User: The target is a phage ABA sandwich domain-containing protein, and the binder is a nanobody.

Target sequence: MSESAIEILEEQLKALLGDSVPDQAVYNINAAMELAGMLEAEGFTFQLKDMCPKSMTETNWRATFLKEDAAFSAENPQSSVAVCMAAVEALRNGS

Starting design: QVQLQESGGGLVQAGGSLRLSCAASGSTSNIKLYGWYRQAPGKLRELVAAITSSGKTHYADSVKGRFTISRDNAKNTVYLQMNSLKAEDTAVYYCNAISRSGSRISDYWGQGTQVTVSS

Predicted complex (target, then binder):
């Protein structure tokens, strides 16, 4: 993902959550997990799956937020980015 | 409430240019992010460009260097200048606005404007 795409992901999170966005959530998996916890408090169930568990050279993560009968997922080589992308979709479409 | 109205779509030859407009009306002071999305038949809606309330811009890789997003705060209007158009740019283009007032989030969409690029 390009630097521009990461910057807009941060701006989307700020637009949706304001000052509540965990600092560095796009870059840091621990901060992204705090973000996931915020969505769980809003009624979502969170899942994070390693899509390449046996690969030594490929990385891909799928983050999913589930609420009622809808699922909001995103995939990225970086787990924190996958979580943030899925969270944006969940907040825009699942709230 | 916010209403978004797109305009400027149409038929254009490959290599040509179009300028899309998105006029926002209603309670626009709380808008934090404007976006242009597009959706081609049988495909998912994808982000094309976005602009923040502070004026920072973002573009999809497929349109960088060809498209420019801008805004006119006095007119509450967001623009998408599309240059060097390709057949793969054919889609319905949607304006989006994310508004936040306190903890209340609102996500607004226009009805869309068709862009068709002929080869």
């Amino acid at each position: 993902m390009s630097e521009s795409a990461i910057e807009i992901l941060e701006e989307q999170l700020k637009a949706l959550l304001g000052d509540s966005v965990p600092d560095q959530a796009v870059y840091n998996i621990n901060a992204a997990m705090e973000l996931a916890g915020m969505l769980e408090a809003e009624g979502f169930t969170f899942q994070l799956k390693d899509m390449c568990p046996k690969s030594m050279t490929e990385t891909n993560w799928r983050a999913t937020f589930l609420k009622e009968d809808a699922a909001f997922s995103a995939e990225n080589p970086q787990s924190s980015v996958a979580v943030c992308m899925a969270a944006v979709e969940a907040l825009r479409n699942g709230s | 409430q916010v209403q978004l109205q797109e305009s400027g779509g149409g038929l254009v030859q490959a290599g040509g240019s179009l300028r899309l407009s998105c006029a926002a009306s209603g309670s626009t002071s709380n808008i934090k992010l404007y976006g242009w999305y597009r959706q081609a038949p049988g495909k998912l809606r994808e982000l094309v460009a976005a602009i923040t309330s502070s004026g920072k811009t973002h573009y999809a890789d497929s349109v960088k260097g060809r498209f420019t997003i801008s805004r006119d705060n006095a007119k509450n209007t967001v623009y998408l200048q599309m240059n060097s158009l390709k057949a793969e740019d054919t889609a319905v283009y949607y304006c989006n606005a994310i508004s936040r007032s306190g903890s209340r989030i609102s996500d607004y969409w226009g009805q869309g404007t068709q862009v068709t690029v002929s080869s």

How does this design sit on the target?

Advisor: It has no reliably predicted placement. All the structures here, and the effect of every substitution, are computed rather than measured. Residues are numbered sequentially along each chain, not by an antibody scheme.

User: How do L33V in CDR1 and R100K in CDR3 affect this binder?

Advisor: The design probably underperforms the start, so both are dropped. Valine shortens a hydrophobic side chain and lysine keeps a positive charge, but neither design docks clearly enough for contacts to explain the decline.

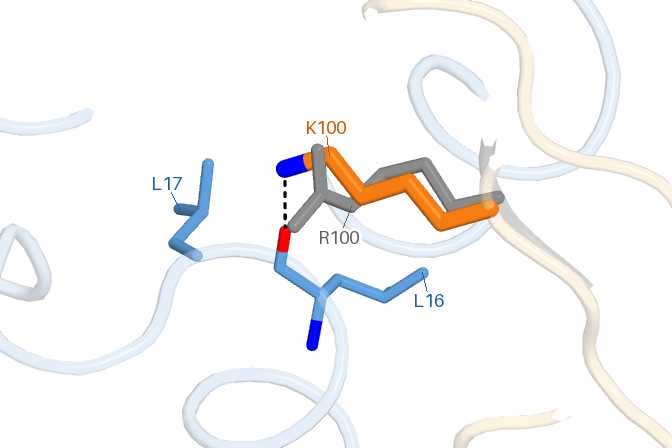
R100K near target L16 and L17, with the old binder laid onto the new pose, the old side chain gray, the new one orange and target residues blue. Here and below, any dashes link polar atoms that lie close in one sampled model; a bond that most other predictions lack is treated as absent in the text.

User: Tell me if H58L in CDR2 with D107L in CDR3 compromises binding.

Advisor: Yes, predicted binding is compromised, and the start stays. Leucines replace a polar ring and an acid, adding hydrophobic surface without settling the nanobody in place.

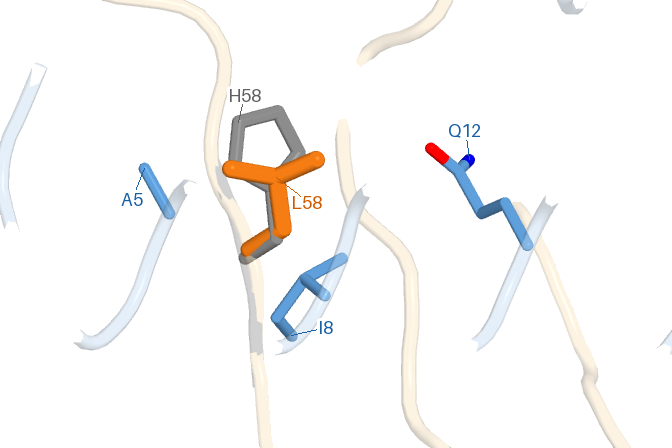
H58L near target A5, I8 and Q12, with the old binder laid onto the new pose.

User: Should I expect N30I in CDR1 to boost binding?

Advisor: No, expect a decline, so it is set aside. A polar amide becomes a branched hydrocarbon, but the placement remains too uncertain to suggest a reason.

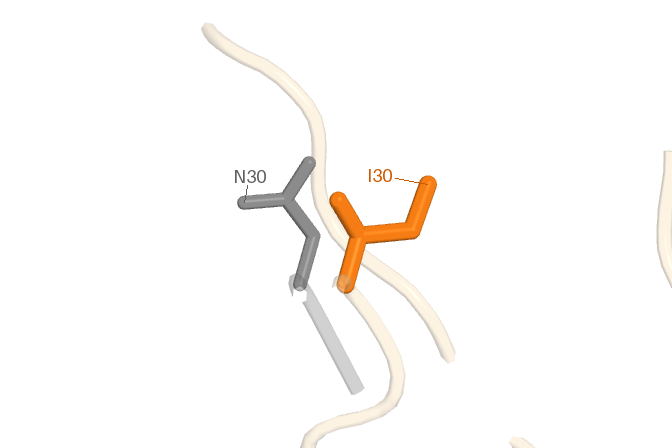
N30I, with no target residue close enough to draw.

User: Does I105L in CDR3 reduce binding?

Advisor: Yes, it is predicted to reduce it, and I105 stays. Only the side chain's branching changes, and there are no dependable contacts to compare.

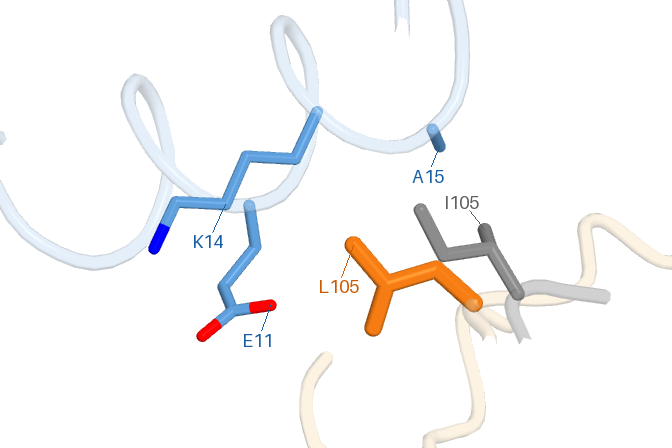
I105L near target E11, K14 and A15, with the old binder laid onto the new pose.

User: Evaluate T57P in CDR2 against the start.

Advisor: It probably outperforms the start by a wide margin and becomes the best design so far. The nanobody now takes a defined position against the target's helices, although P57 itself makes no consistent contact with them. Proline restricts the backbone, so it may hold CDR2 in a shape that lets nearby residues engage.

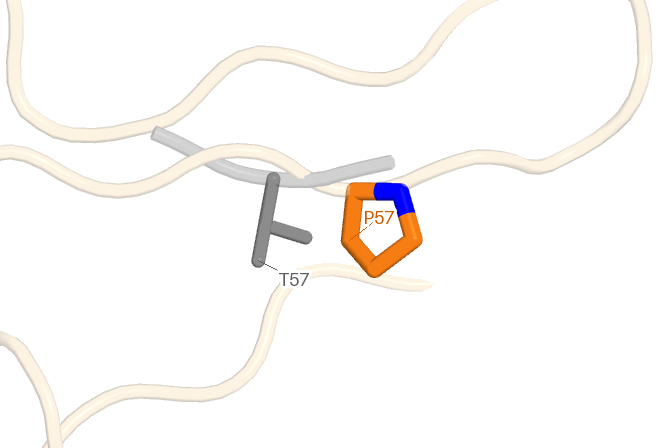
T57P, with no target residue close enough to draw.

User: Tell me if adding L33D and D107E compromises binding.

Advisor: Yes, predicted binding is badly compromised, and neither is kept. Binder L33 rested against target E11, Q12 and A15, while binder D107 formed a salt bridge with target R92. Now the placement is uncertain again. Aspartate may be repelled by target E11, and the longer glutamate may fit R92 poorly, but their effects cannot be separated.

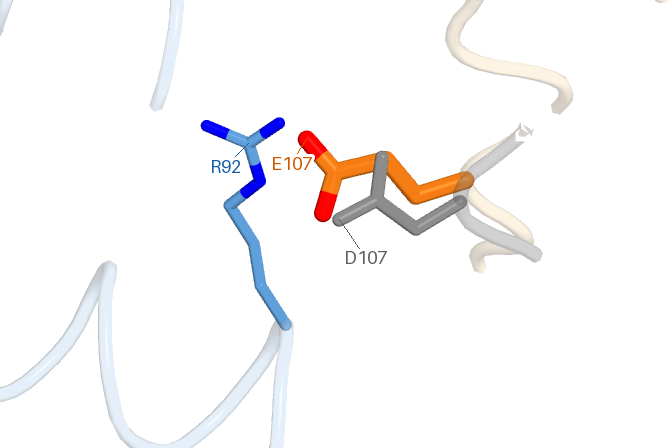
D107E near target R92, with the variant laid onto the earlier design's pose.

User: Should I expect I105G with D107S to boost binding?

Advisor: No, expect little change, so the best design so far still carries only T57P. Binder I105 lay against target L16 and L91, whereas G105 makes a backbone-to-backbone hydrogen bond with L16. Binder S107 still touches target R92 but loses the salt bridge. New contacts may compensate: binder H58 meets target E7, the backbone of binder Y59 hydrogen-bonds to target S4, and binder R104 pairs with target E42.

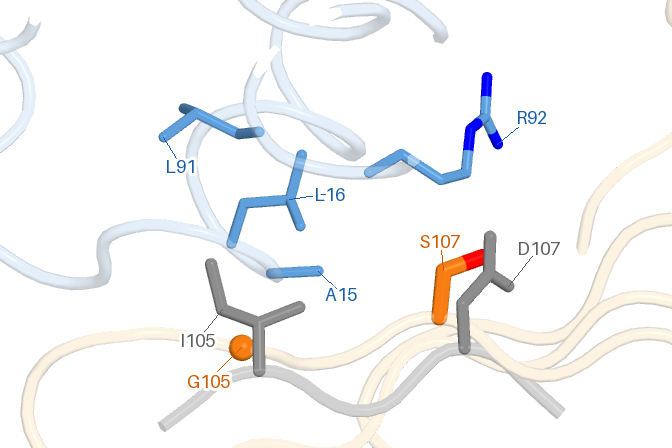
I105G and D107S near target A15, L16, L91 and R92.

User: Does H58S with R100D reduce binding?

Advisor: Yes, it sharply reduces predicted binding, and both are discarded. Binder H58 touched target I8 and E11, while binder R100 lay along target L16 and L17 and hydrogen-bonded to the backbone of A15. The variant has no clear placement. Serine offers less surface, and aspartate lacks arginine's reach and hydrogen-bond donors, so either could be responsible.

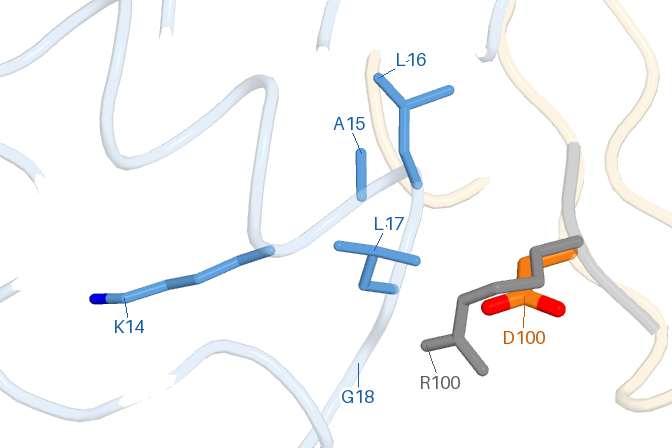
R100D near target K14 through G18, with the variant laid onto the earlier design's pose.

User: How does H58L with D107F compare with the best design so far?

Advisor: It probably falls far short, so the pair is not kept. Binder L58 adds target E7 to histidine's contacts, and binder K56 gains salt bridges with target E7 and E11. Binder F107 touches target L16, L91 and R92 but cannot form aspartate's salt bridge. Target R92 also loses its hydrogen bond with binder N96 and its contact with binder I98, and binder Y37 loses its bond to target Q12. The bulky ring may disrupt the arrangement around R92, though this design does not isolate it.

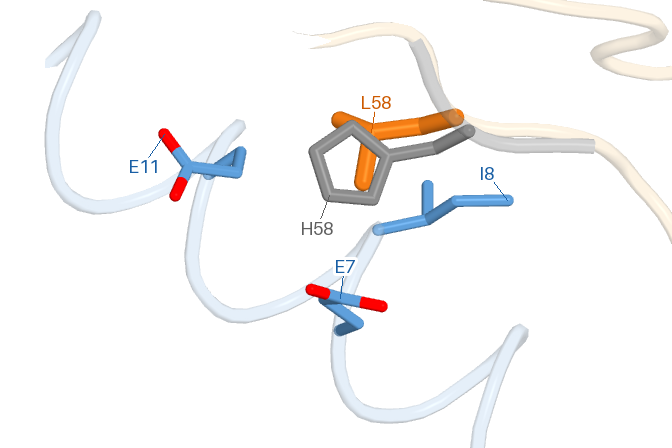
H58L near target E7, I8 and E11.

User: Tell me if I98T with R100K, both in CDR3, compromises binding.

Advisor: Yes, modelled binding is severely compromised, and both are dropped. Binder I98 nestled against target A15, L16 and R92, and binder R100 bonded to the A15 backbone. The variant no longer docks reliably. Threonine may be too small and polar for that patch, and lysine may not reproduce arginine's bond.

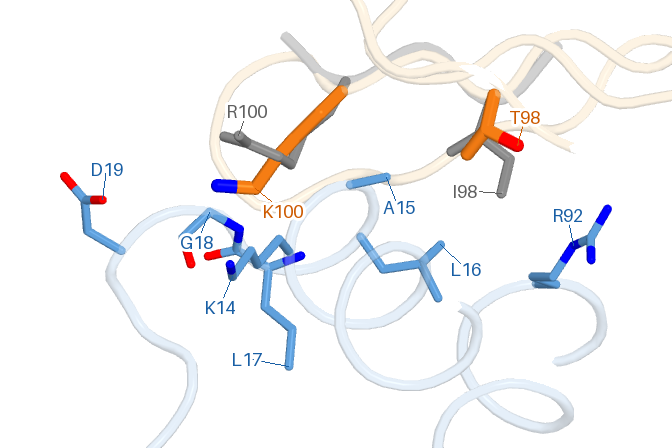
I98T and R100K near target K14 through D19 and R92, with the variant laid onto the earlier design's pose.

User: Should I expect I31V in CDR1 to boost binding?

Advisor: No, expect essentially no change, and it is not adopted here. Neither isoleucine nor valine consistently touches the target, which may be why removing a methyl group matters so little.

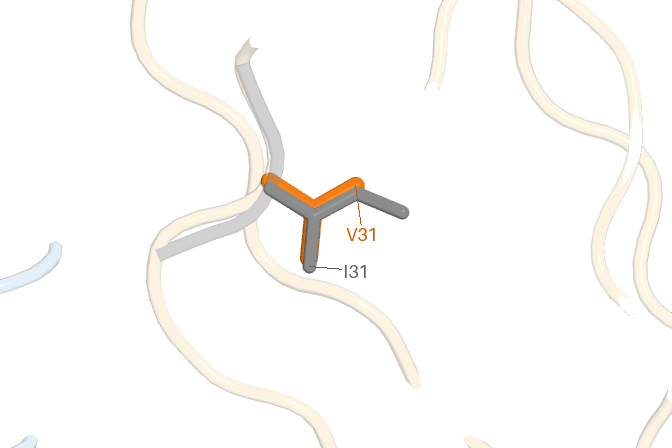
I31V, with no target residue close enough to draw.

User: Does N30I with H58L reduce binding?

Advisor: No, it increases predicted binding, and both join T57P in the best design so far. Binder position 30 has no lasting target contact before or after. Binder L58 rests on target E7 and E11, where histidine met I8 and E11. Binder K56 gains salt bridges with those glutamates, while binder Y37 loses its hydrogen bond to target Q12.

Leucine may help K56 reach the acidic patch. However, the same bridges appeared in the much poorer design with D107F, and N30I alone hurt the start, so the gain seems to depend on context and neither substitution earns sole credit.

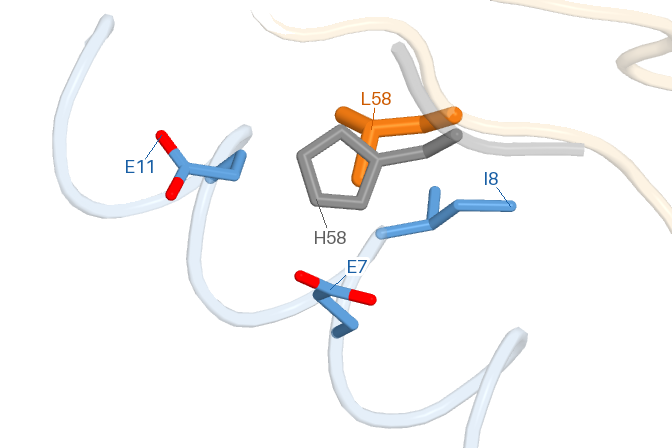
H58L beside target E7, I8 and E11.

User: Evaluate R100K alone against the best design so far.

Advisor: It probably underperforms, so R100 stays. Lysine still lies against target L16 and L17 but loses the hydrogen bond to the backbone of target A15. Since the charge is unchanged, arginine's reach and hydrogen-bonding geometry are likely what matter.

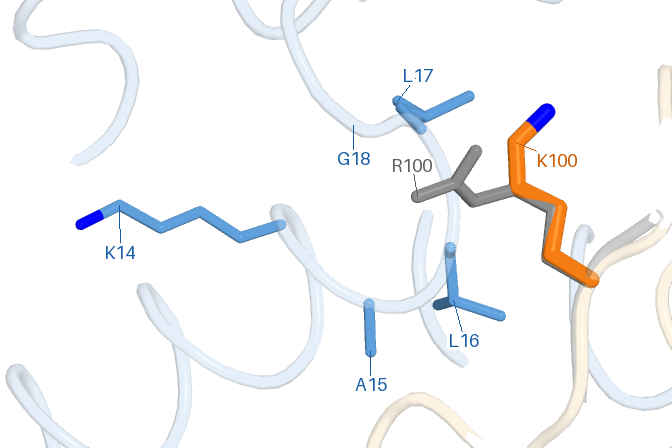
R100K near target K14 through G18.

User: Tell me if L58I in CDR2 with N96F in CDR3 compromises binding.

Advisor: Yes, predicted binding suffers greatly, and neither is kept. Binder L58 touched target E7 and E11, and binder N96 hydrogen-bonded to target R92, but the variant has no dependable placement. Phenylalanine cannot make that bond, and isoleucine's branch near the backbone may fit poorly. Either could contribute.

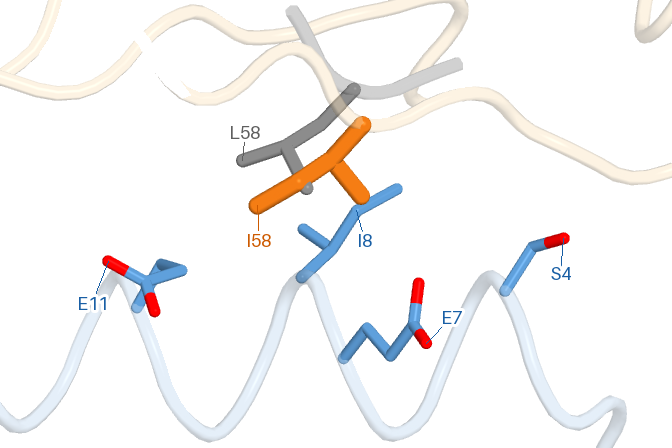
L58I near target S4, E7, I8 and E11.

User: Should I expect T52K in CDR2 to boost binding?

Advisor: No, expect a steep decline, so T52 stays. That threonine sat against target E11, and with lysine the docking becomes uncertain. A positive charge beside glutamate looks attractive, but the long side chain may not fit, or may repel binder K56, which already pairs with E11.

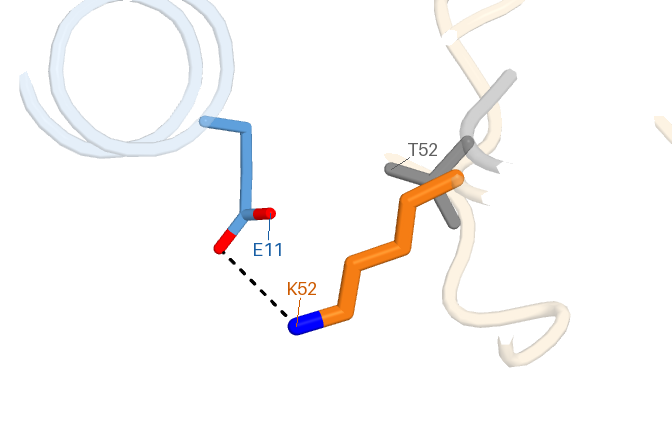
T52K near target E11.

User: Does I31V with S106G in CDR3 reduce binding?

Advisor: No, it is predicted to increase it, and both are kept. Neither position steadily contacts the target before or after, and binder I105 loses its contact with target L91, so the contacts do not explain the gain. I31V alone was neutral in an earlier background, which tentatively points to glycine letting CDR3 adopt a more favorable shape.

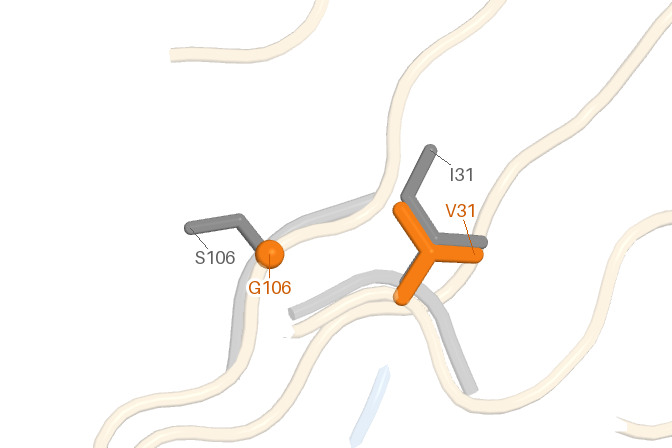
I31V and S106G, with no target residue close enough to draw.

User: Which design is best overall?

Advisor: The one carrying N30I, I31V, T57P, H58L and S106G. It has a confidently modelled interface and is predicted to bind far better than the start.

Final design: QVQLQESGGGLVQAGGSLRLSCAASGSTSIVKLYGWYRQAPGKLRELVAAITSSGKPLYADSVKGRFTISRDNAKNTVYLQMNSLKAEDTAVYYCNAISRSGSRIGDYWGQGTQVTVSS

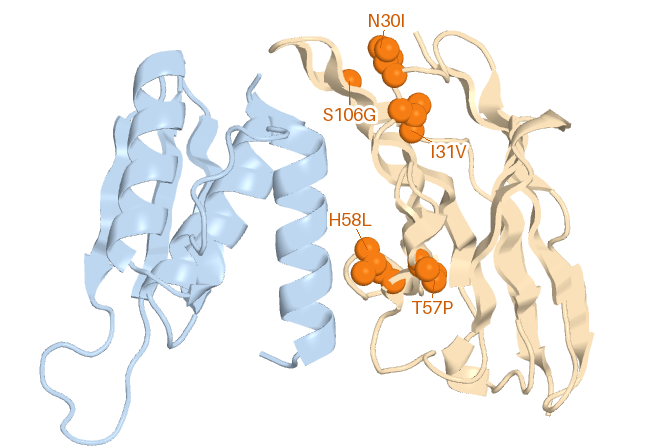
The whole final complex, with the target pale blue, the binder pale orange and side chains that differ from the start as orange spheres.

User: What does this target want from a binder?

Advisor: The predictions favor hydrophobic side chains against target A15 and L16, supplied by binder L33, I98 and I105, with arginine at binder position 100 to reach the A15 backbone. Target R92 is met by polar partners: binder Y37 and N96 make hydrogen bonds, and D107 makes a salt bridge. Glycine at 105 with serine at 107 is tolerated as a pair.

At the target's acidic E7 and E11, the favored binder has a compact T52, a positive K56 and a leucine at 58. Its framework helps too, with L47 against target I8, and D61 and K64 hydrogen-bonding near the target's N-terminus. Proline at binder position 57, and possibly glycine at 106, appear to help through loop shape rather than contact.

The predictions argue against lysine at binder positions 52 and 100. Less certainly, because these substitutions came in pairs, they also disfavor aspartate at 33 or 100, serine or isoleucine at 58, phenylalanine at 96, threonine at 98, and side chains larger than aspartate at 107.